# An antibody Fv against the bacterial deaminase TdcF

The starting design is an antibody Fv modelled against TdcF, a bacterial reactive intermediate deaminase. VH sits mainly on the target's loops, while VL covers the neighbouring helices and reaches onto a loop. All structures and outcomes here are computed, with no confirmation by experiment.

Target: MKREVVRVEPISTWLERWKAPASVVTCAGNMVFVSGLPPFDPATGEIAAGASIERQSELVMEQLKLCLVTAGASLDSVMKCNVFCTSAKHFATFNAVYARYFPKDPPTRIFVCIPEWTGPFDVEIDCIAMV

Starting design: VH: EVQLVQSGAEVKKPGASVKVSCKASGYNFKRSAMYWVRQAPGQGLEWIGEINVWFEKTNFNEKFKSRATLTVDTSTSTAYLELSSLRSEDTAVYYCARQYDDGYWGQGTLVTVSS VL: DIQMTQSPSSLSASVGDRVTITCKASQNVKFFLAWFQQKPGKAPKGLIRSADRLESGVPSRFSGSGSGTDFTLTISSLQPEDFATYYCQQDWSLPRTFGQGTKVEIK

Here is the predicted structure of the unmutated complex.
């Protein structure tokens, strides 16, 4: 299998400005891999600094959805999500937002707390999907 | 508790500039963003612009872009709006608010522009 | 610019009434819609974020619904302290824009 990179605009451009050495989406065979991304404001391409956990969660979920659709997948074809946040106290709030995107038969998931990122945000999600 | 405390009312002549301060407390100011809104007498709310404190990046309503400057001082947790070339239609209450609709607003600063 | 159009622009109601205010965005704003309450001489106060999430301390008689372009604020049983002007705001696109406001007055 060969790894193919899928650009997802405008997110791919925003990630390049951050100088992160990562692709937004990669594919191999029928598998789709979506990078963990900070919650970008879609109007500006800047990290939504100080946004509520609800807003950060909405932004990362909307980015996830855009990445999947651009790669020919959908939320319904997601097999696994990895969720990262800065505190366990965000669990209920994140879940309320997340459930809007996975209302029935959700994919497998892990939710992990970390101390911090080097940027002003509190939530990231990545996923693996199939086409 | 989150608080945003703004500077006092100002009276200015047309053509002058005004600088409104907004001192933040009760949260991590550096990991946040602030936006500025105005309300002319008897009118609705008008977004002026925003500043990302961490990156010190600004975005403006095009209406104000040539006349407005947004800055921050992280050592005092204070945001500033400066509006130049004032006109009578700039008479309004000016508010700072934490960005992204979370409900924390300053008390407002009345700026009156009259000859 | 995304225009936010509220309906009605004003209404009169009695204590105990069910009040519904609508907000229509000229373009899809997803869930990025907030509702604010403003009393005369005061700064706006957040009521609802993300279309349907009540801010801390907001009474449960307030509720929000909708996504995309059509949003609703409902007060299930109007109280004396609810007579105010209500604004919706989108935060999906630049410039960030507010509805023109809905004034709720006592009958």
């Amino acid at each position: 299998m060969k790894r193919e990179v899928v650009r997802v605009e405008p997110i791919s451009t925003w990630l390049e400005r951050w100088k992160a050495p990562a692709s937004v989406v990669t594919c191999a065979g029928n598998m789709v891999f979506v990078s963990g991304l900070p919650p970008f404001d879609p109007a500006t391409g800047e990290i939504a600094a100080g946004a509520s956990i609800e807003r950060q969660s909405e932004l990362v979920m909307e980015q996830l959805k855009l990445c999947l659709v651009t790669a020919g997948a959908s939320l319904d074809s997601v097999m696994k999500c990895n969720v990262f946040c800065t505190s366990a106290k965000h669990f209920a709030t994140f879940n309320a937002v997340y459930a809007r995107y996975f209302p029935k038969d959700p994919p497998t998931r892990i939710f992990v707390c970390i101390p911090e990122w080097t940027g002003p945000f509190d939530v990231e999600i990545d996923c693996i999907a199939m086409v | 508790e989150v608080q945003l405390v703004q500077s006092g009312a100002e009276v200015k002549k047309p053509g002058a500039s005004v600088k409104v301060s907004c001192k933040a407390s009760g949260y991590n100011f550096k990991r946040s963003a602030m936006y500025w809104v105005r309300q002319a007498p008897g009118q609705g709310l008008e977004w002026i612009g925003e500043i990302n404190v961490w990156f010190e990046k600004t975005n403006f309503n095009e209406k104000f872009k040539s006349r407005a400057t947004l800055t921050v001082d992280t050592s005092t947790s204070t945001a500033y709006l400066e509006l130049s070339s004032l006109r009578s239609e700039d008479t309004a209450v000016y508010y700072c608010a934490r960005q992204y609709d979370d409900g924390y607003w300053g008390q407002g600063t009345l700026v009156t522009v009259s000859s | 610019d995304i225009q936010m159009t509220q309906s009605p622009s004003s209404l009169s109601a009695s204590v105990g009434d069910r009040v519904t205010i609508t907000c229509k965005a000229s373009q899809n704003v997803k869930f990025f819609l907030a509702w604010f309450q403003q009393k005369p001489g005061k700064a706006p106060k957040g009521l609802i974020r993300s279309a349907d999430r009540l801010e801390s301390g907001v009474p449960s008689r307030f509720s929000g619904s909708g996504s995309g372009t059509d949003f609703t604020l409902t007060i299930s049983s109007l109280q004396p302290e609810d007579f105010a002007t209500y604004y919706c705001q989108q935060d999906w696109s630049l410039p960030r824009t507010f509805g023109q406001g809905t004034k709720v007055e006592i009958k």

Numbering is sequential along each chain and follows no antibody scheme. Binder residues are marked VH or VL, and unmarked residues belong to the target.

VH R31 hydrogen bonds to the backbone of G50, G119 and F121, while VH W54 and VH F55 rest on P120. VH Y100 lies against A48, A51 and R55 and hydrogen bonds to D41, which also pairs with VL R96. Along the helices, VL R49 pairs with E54, VL D91 with R55 and VL K30 with E62, and VL F32 covers R55, E58 and L59.

Each round makes replacements in the baseline, the best design so far.

## Round 1: VH N52L

With VH N52L in place, the target is predicted to be engaged better than by the starting design. In CDR-H2, the asparagine's hydrogen bond to the I47 backbone gives way to leucine packing against E46 and A49, and VH Y100 loses its bond to D41. The added nonpolar contact may outweigh those losses in this setting. The replacement enters the baseline.

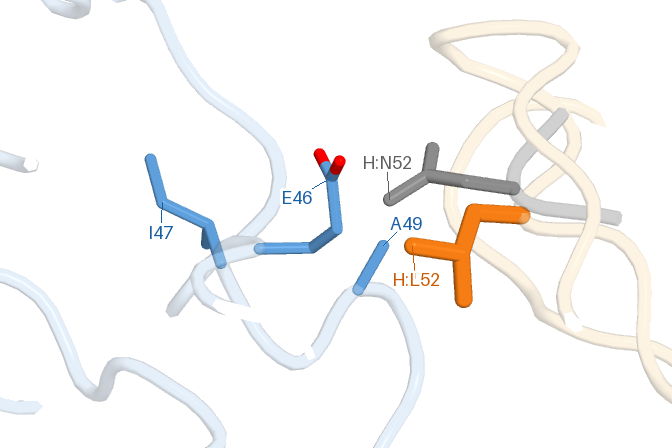
VH N52L beside E46, I47 and A49, with the old side chain in gray, the new one in orange and target residues in blue. Each close-up shows one of several predicted models, with close polar atoms joined by dashes; the discussion ignores those that don't recur across predictions.

## Round 2: VH F55Y and VL F32Y/R49K

The variant with VH F55Y and VL F32Y/R49K is modelled as an improved binder. VH Y55 keeps I47 and P120 but leaves W18 and A49. In CDR-L1, VL Y32 stays on L59 and trades R55 and E58 for P42. In the framework, VL K49 preserves the salt bridge to E54 and hydrogen bonds to S52.

Elsewhere, VH Y100 regains its bond to D41 and VL K30 loses its salt bridge to E62. Tyrosine keeps an aromatic ring while adding a polar tip, which may suit this mixed surface, though no single replacement can take the credit. All three carry forward.

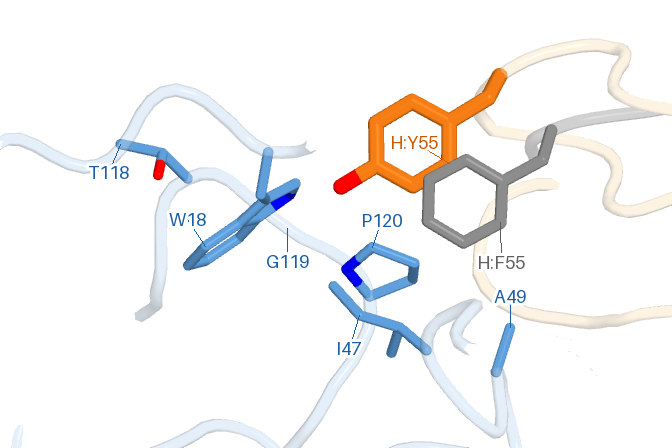
VH F55Y with target residues W18, I47, A49 and T118 to P120.

## Round 3: VH R31G and VL R53I

Predicted affinity falls sharply with VH R31G and VL R53I. In the baseline, VH R31 in CDR-H1 holds the loop from G119 to F121, and VL R53 in CDR-L2 leans on R100 despite their shared charge. The variant cannot be placed reliably, so its contacts are unknown. Glycine removes the side chain and loosens the backbone, which could contribute. The baseline stands.

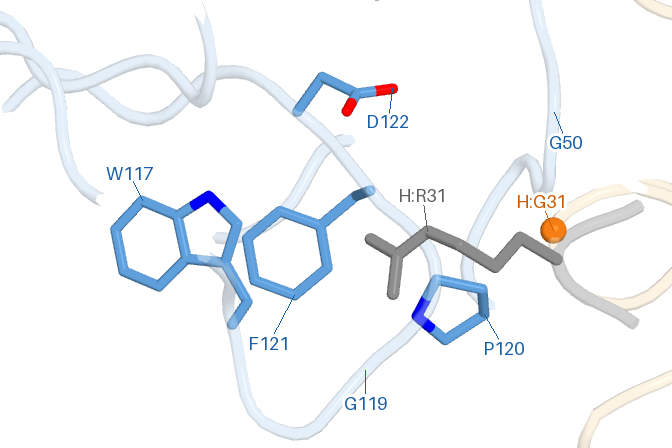
VH R31G, with the variant laid onto the earlier design's pose, near G50, W117 and G119 to D122.

## Round 4: VL E55L

Carrying VL E55L, the Fv is expected to bind the target far less readily. Neither glutamate nor leucine at this CDR-L2 position makes a lasting contact with the target, and VL D91 even gains a salt bridge to R55. The contacts do not explain the loss, and the glutamate stays.

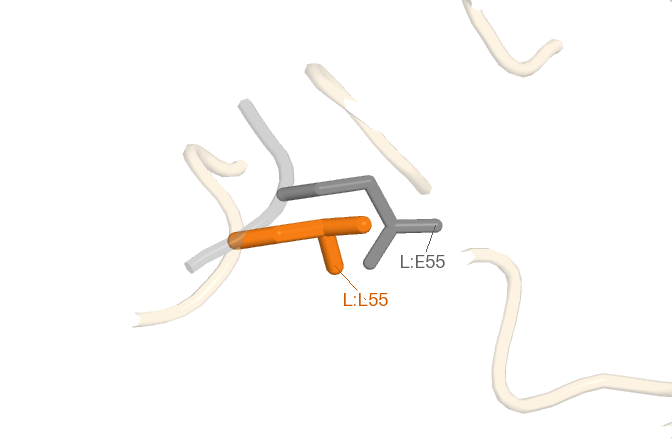
VL E55L, with no target residue close enough to be drawn.

## Round 5: VH L52N and VL K49R

With VH L52N and VL K49R in place, modelled engagement is better than the baseline's. Both restore starting residues. VH N52 gives up the leucine's packing on E46 and only grazes I47 and A49. VL R49 loses the lysine's bond to S52 but pairs with E58 as well as E54, although it approaches the positive R55.

VH N59 gains a hydrogen bond to E46, VH R98 gains one to the G50 backbone, and VL D91 pairs with R55. Arginine's broad charged group may span the helix glutamates better than lysine can. Since leucine helps in round 1, either its value depends on its neighbours or the arginine outweighs its loss. Both reversions are kept.

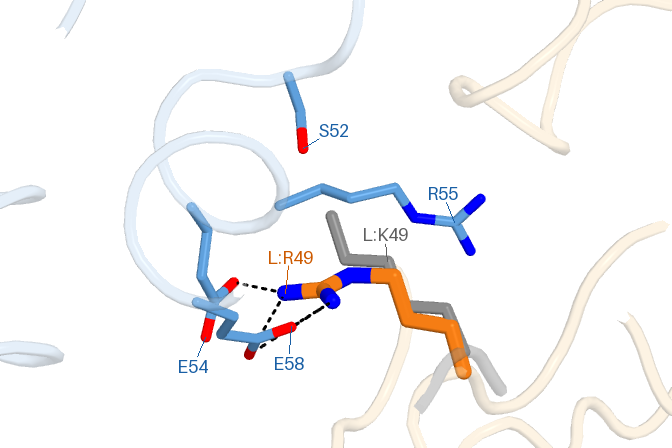
VL K49R with target residues S52, E54, R55 and E58.

## Round 6: VH K57N and VL Y32K

The variant with VH K57N and VL Y32K is predicted to be a badly compromised binder. In CDR-H2, VH N57 offers E46 a hydrogen bond in place of the lysine's salt bridge and packing. VL K32 keeps P42, loses L59 and brings a positive charge near R55. Weaker attraction and new repulsion are both plausible causes. Neither replacement is kept.

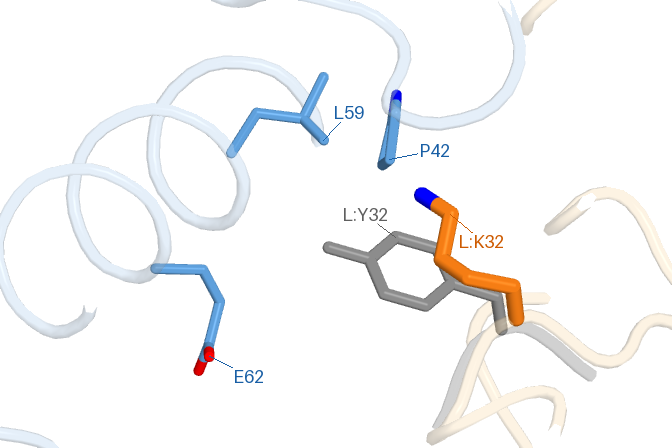
VL Y32K with target residues P42, L59 and E62.

## Round 7: VH K57R and VL R96V

Computed affinity is far lower with VH K57R and VL R96V. VH R57 retains the salt bridge to E46 but comes close to the positive R17. In CDR-L3, VL V96 loses the arginine's salt bridge to D41 and makes no stable contact of its own. Depriving D41 of that partner probably matters, though repulsion from R17 may add to it. The baseline is unchanged.

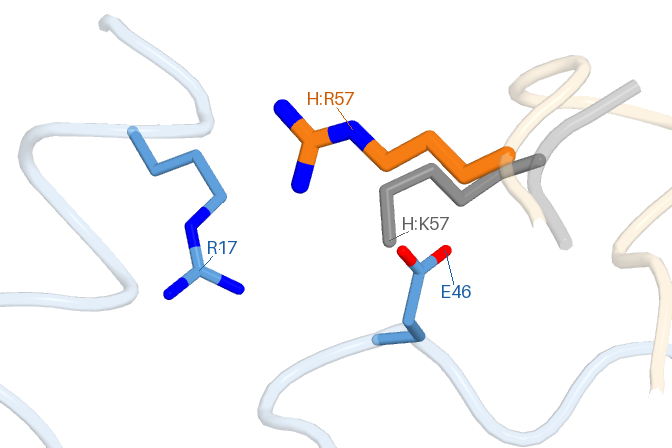
VH K57R with target residues R17 and E46.

## Round 8: VH K57L and VL R96Y

Given VH K57L and VL R96Y, the Fv is predicted to bind much less readily. These replacements remove the positive charges that pair with E46 and D41. No dependable pose emerges, so the new contacts are unknown, but the result fits a need for cations opposite this acidic loop. Both are dropped.

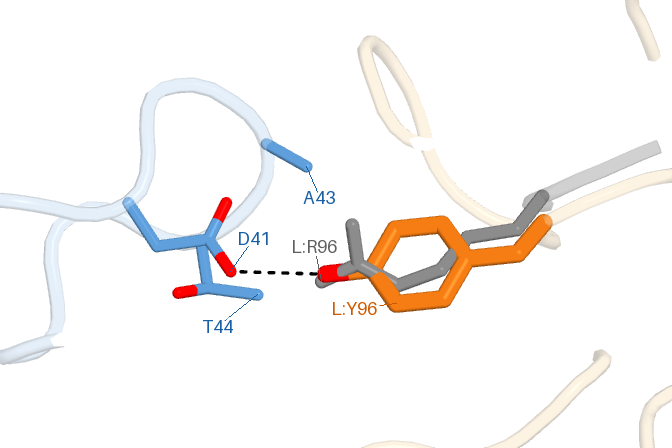
VL R96Y with target residues D41, A43 and T44.

## Round 9: VH R31E and VL R53K/L94A

With VH R31E and VL R53K/L94A in place, predicted engagement is far worse than the baseline's. VH E31 keeps the backbone bond to G50 and the contact with P120, but loses the bonds to G119 and F121 and the baseline's salt bridge to D122. VL K53 loses the arginine's pairing with E54 while remaining near R100. In CDR-L3, VL A94 scarcely reaches A43 and T44, where leucine sits against them. The cost may be spread across these sites, and none of the replacements is retained.

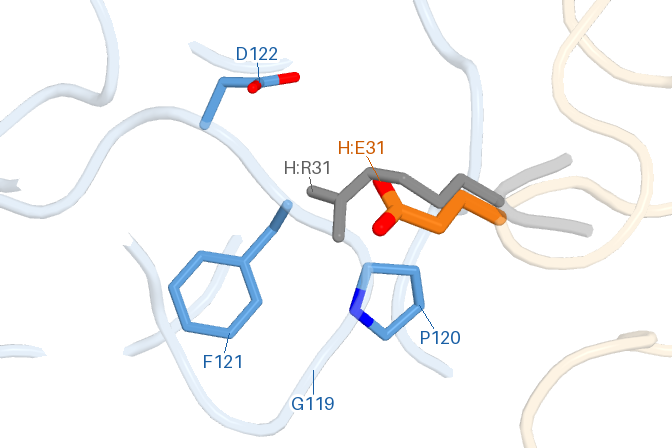
VH R31E with target residues G119, P120, F121 and D122.

## Round 10: VH R31A/N59F and VL F31Y

The variant with VH R31A/N59F and VL F31Y is modelled as a much poorer binder. It has no trustworthy placement from which to read contacts. Alanine cannot reproduce the pairing of VH R31 with D122, nor phenylalanine the hydrogen bond from VH N59 to E46. VL F31 rests on E62 in the baseline, and the effect of its added hydroxyl is unclear. The baseline holds.

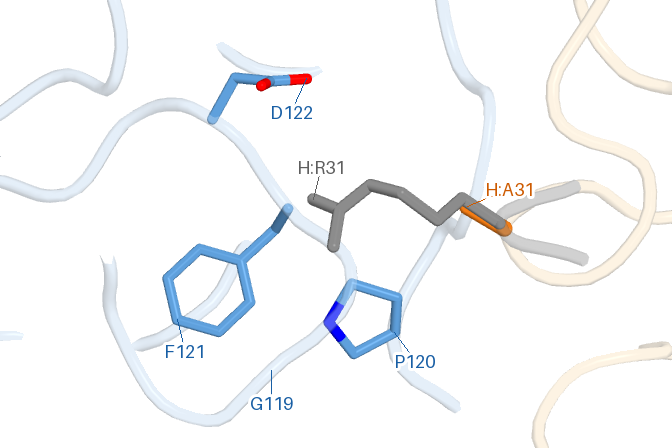
VH R31A with the target loop from G119 to D122.

## Round 11: VH N59L/Q99R and VL Y32H

Predicted affinity drops steeply with VH N59L/Q99R and VL Y32H. VH L59 exchanges the hydrogen bond to E46 for contact with T44. In CDR-H3, VH R99 forms a salt bridge to D41, which the glutamine only brushes. VL H32 keeps P42 but loses the target's L59, and VL S50 loses its bond to E58. The new charge pair apparently cannot offset the other changes, and the set is discarded.

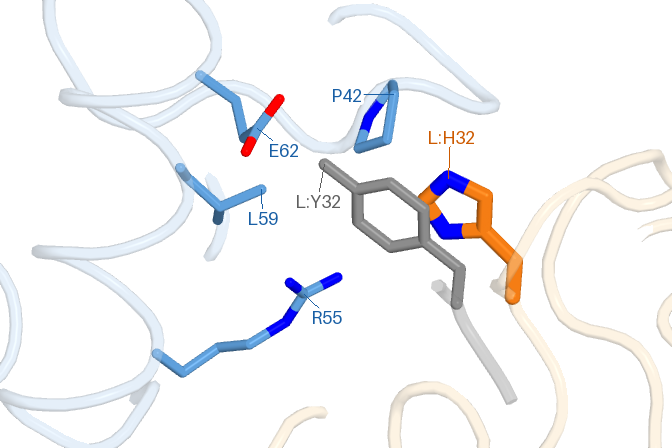
VL Y32H with target residues P42, R55, L59 and E62.

## Round 12: VH R31K

Carrying VH R31K, the Fv is expected to bind about as before. Lysine keeps the backbone bond to G50 and the packing on P120, while losing the bonds to G119 and F121 and the salt bridge to D122. Those arginine contacts therefore seem dispensable, at least when a long, positive side chain remains. The baseline keeps arginine.

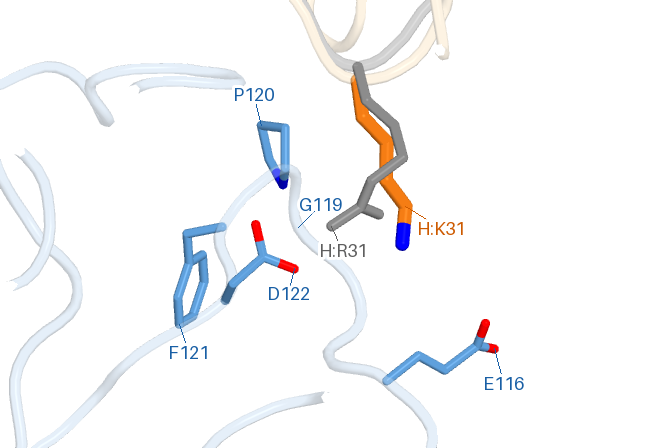
VH R31K with target residues E116 and G119 to D122.

## Round 13: VL Y32F/L94K

With VL Y32F/L94K in place, the target is predicted to be engaged less well than by the baseline. VL F32 keeps P42 and L59 and adds R55, and VL K94 still lies on A43 and T44. Further away, the hydrogen bonds from VH N59 to E46 and from VH R98 to G50 disappear. The local contacts explain little, so the cost may be indirect. Neither replacement carries forward.

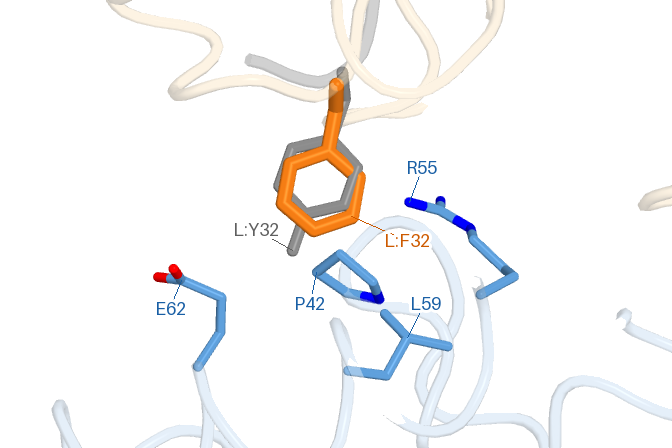
VL Y32F with target residues P42, R55, L59 and E62.

## Round 14: VH Y100A and VL Y32I/R49N

The variant with VH Y100A and VL Y32I/R49N is computed to be a far weaker binder. VH Y100 in CDR-H3 bonds to D41 and the S52 backbone and lies against A48 and A51, whereas alanine holds no steady contact. VL I32 moves from P42 and L59 to R55 and E58. VL N49 touches E54 but lacks the salt bridges to E54 and E58. Lost packing and lost charge pairing probably both count, and the baseline remains.

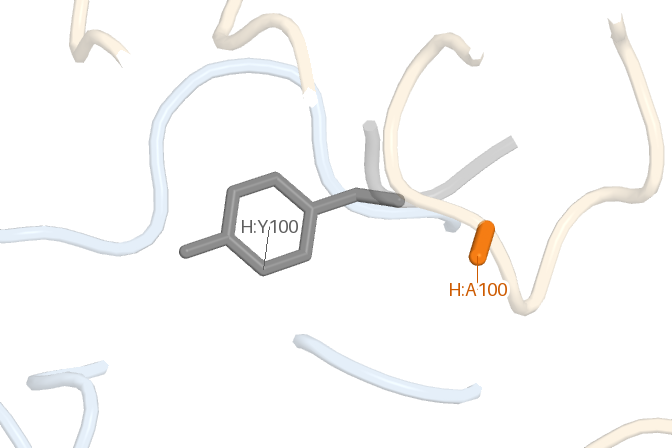
VH Y100A, with the old binder laid onto the new pose and no target residue close enough to be drawn.

## Round 15: VH Y55S/Y100R and VL Y32M

Modelled affinity goes down with VH Y55S/Y100R and VL Y32M. VH S55 hydrogen bonds to E46 instead of covering I47 and P120. VH R100 loses the tyrosine's contacts and sits near the like-charged R55, while VL M32 keeps L59 but trades P42 for R55 and E58. The pose shifts, and a new salt bridge from VL K30 to E62 seems too little to make up for the missing rings. The replacements are not adopted.

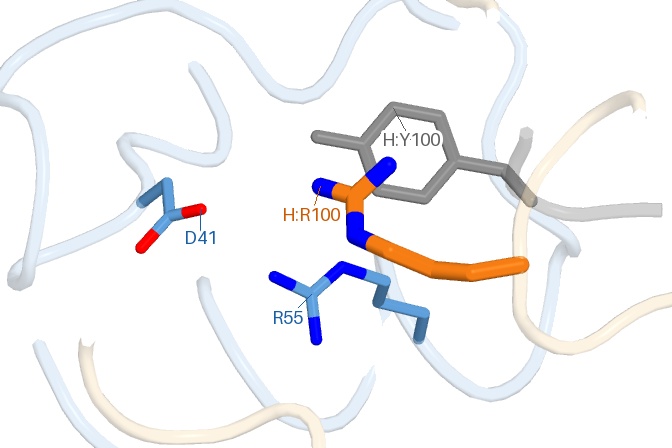
VH Y100R near D41 and R55, with the old binder laid onto the new pose.

## The final design: VH F55Y and VL F32Y

The best design overall is the baseline from round 5: VH: EVQLVQSGAEVKKPGASVKVSCKASGYNFKRSAMYWVRQAPGQGLEWIGEINVWYEKTNFNEKFKSRATLTVDTSTSTAYLELSSLRSEDTAVYYCARQYDDGYWGQGTLVTVSS VL: DIQMTQSPSSLSASVGDRVTITCKASQNVKFYLAWFQQKPGKAPKGLIRSADRLESGVPSRFSGSGSGTDFTLTISSLQPEDFATYYCQQDWSLPRTFGQGTKVEIK

After the reversions, it differs from the start only by VH F55Y and VL F32Y. It is predicted to bind far better than the starting design, and its interface is modelled with confidence. The gain belongs to the pair, since neither is tested alone.

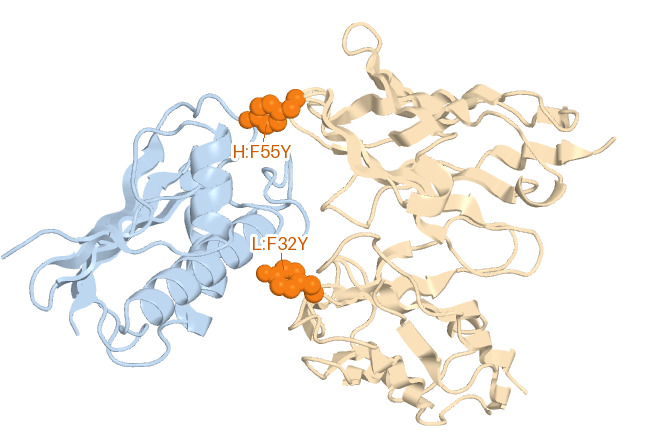
The whole final complex, with the target in pale blue, the binder in pale orange and the side chains that differ from the start as orange spheres.

## What TdcF wants from a binder

The predictions favor tyrosines on the target's small nonpolar patches: VH Y55 on I47 and P120, VL Y32 on P42 and L59, and VH Y100 on A48 and A51 with a bond to D41. Around them, they favor positive side chains facing acidic ones, with VL R96 at D41, VH K57 at E46 and VL R49 at E54 and E58. VH N59 adds a hydrogen bond to E46, VL L94 covers A43 and T44, and VH position 31 accepts arginine or lysine. Most of these preferences are inferred from combined replacements.

The predictions argue against shrinking the aromatic residues, removing the charged partners of D41 and E46, or adding positive charge near R55 or R17. They also favor keeping VL E55, where leucine is costly even without a steady target contact.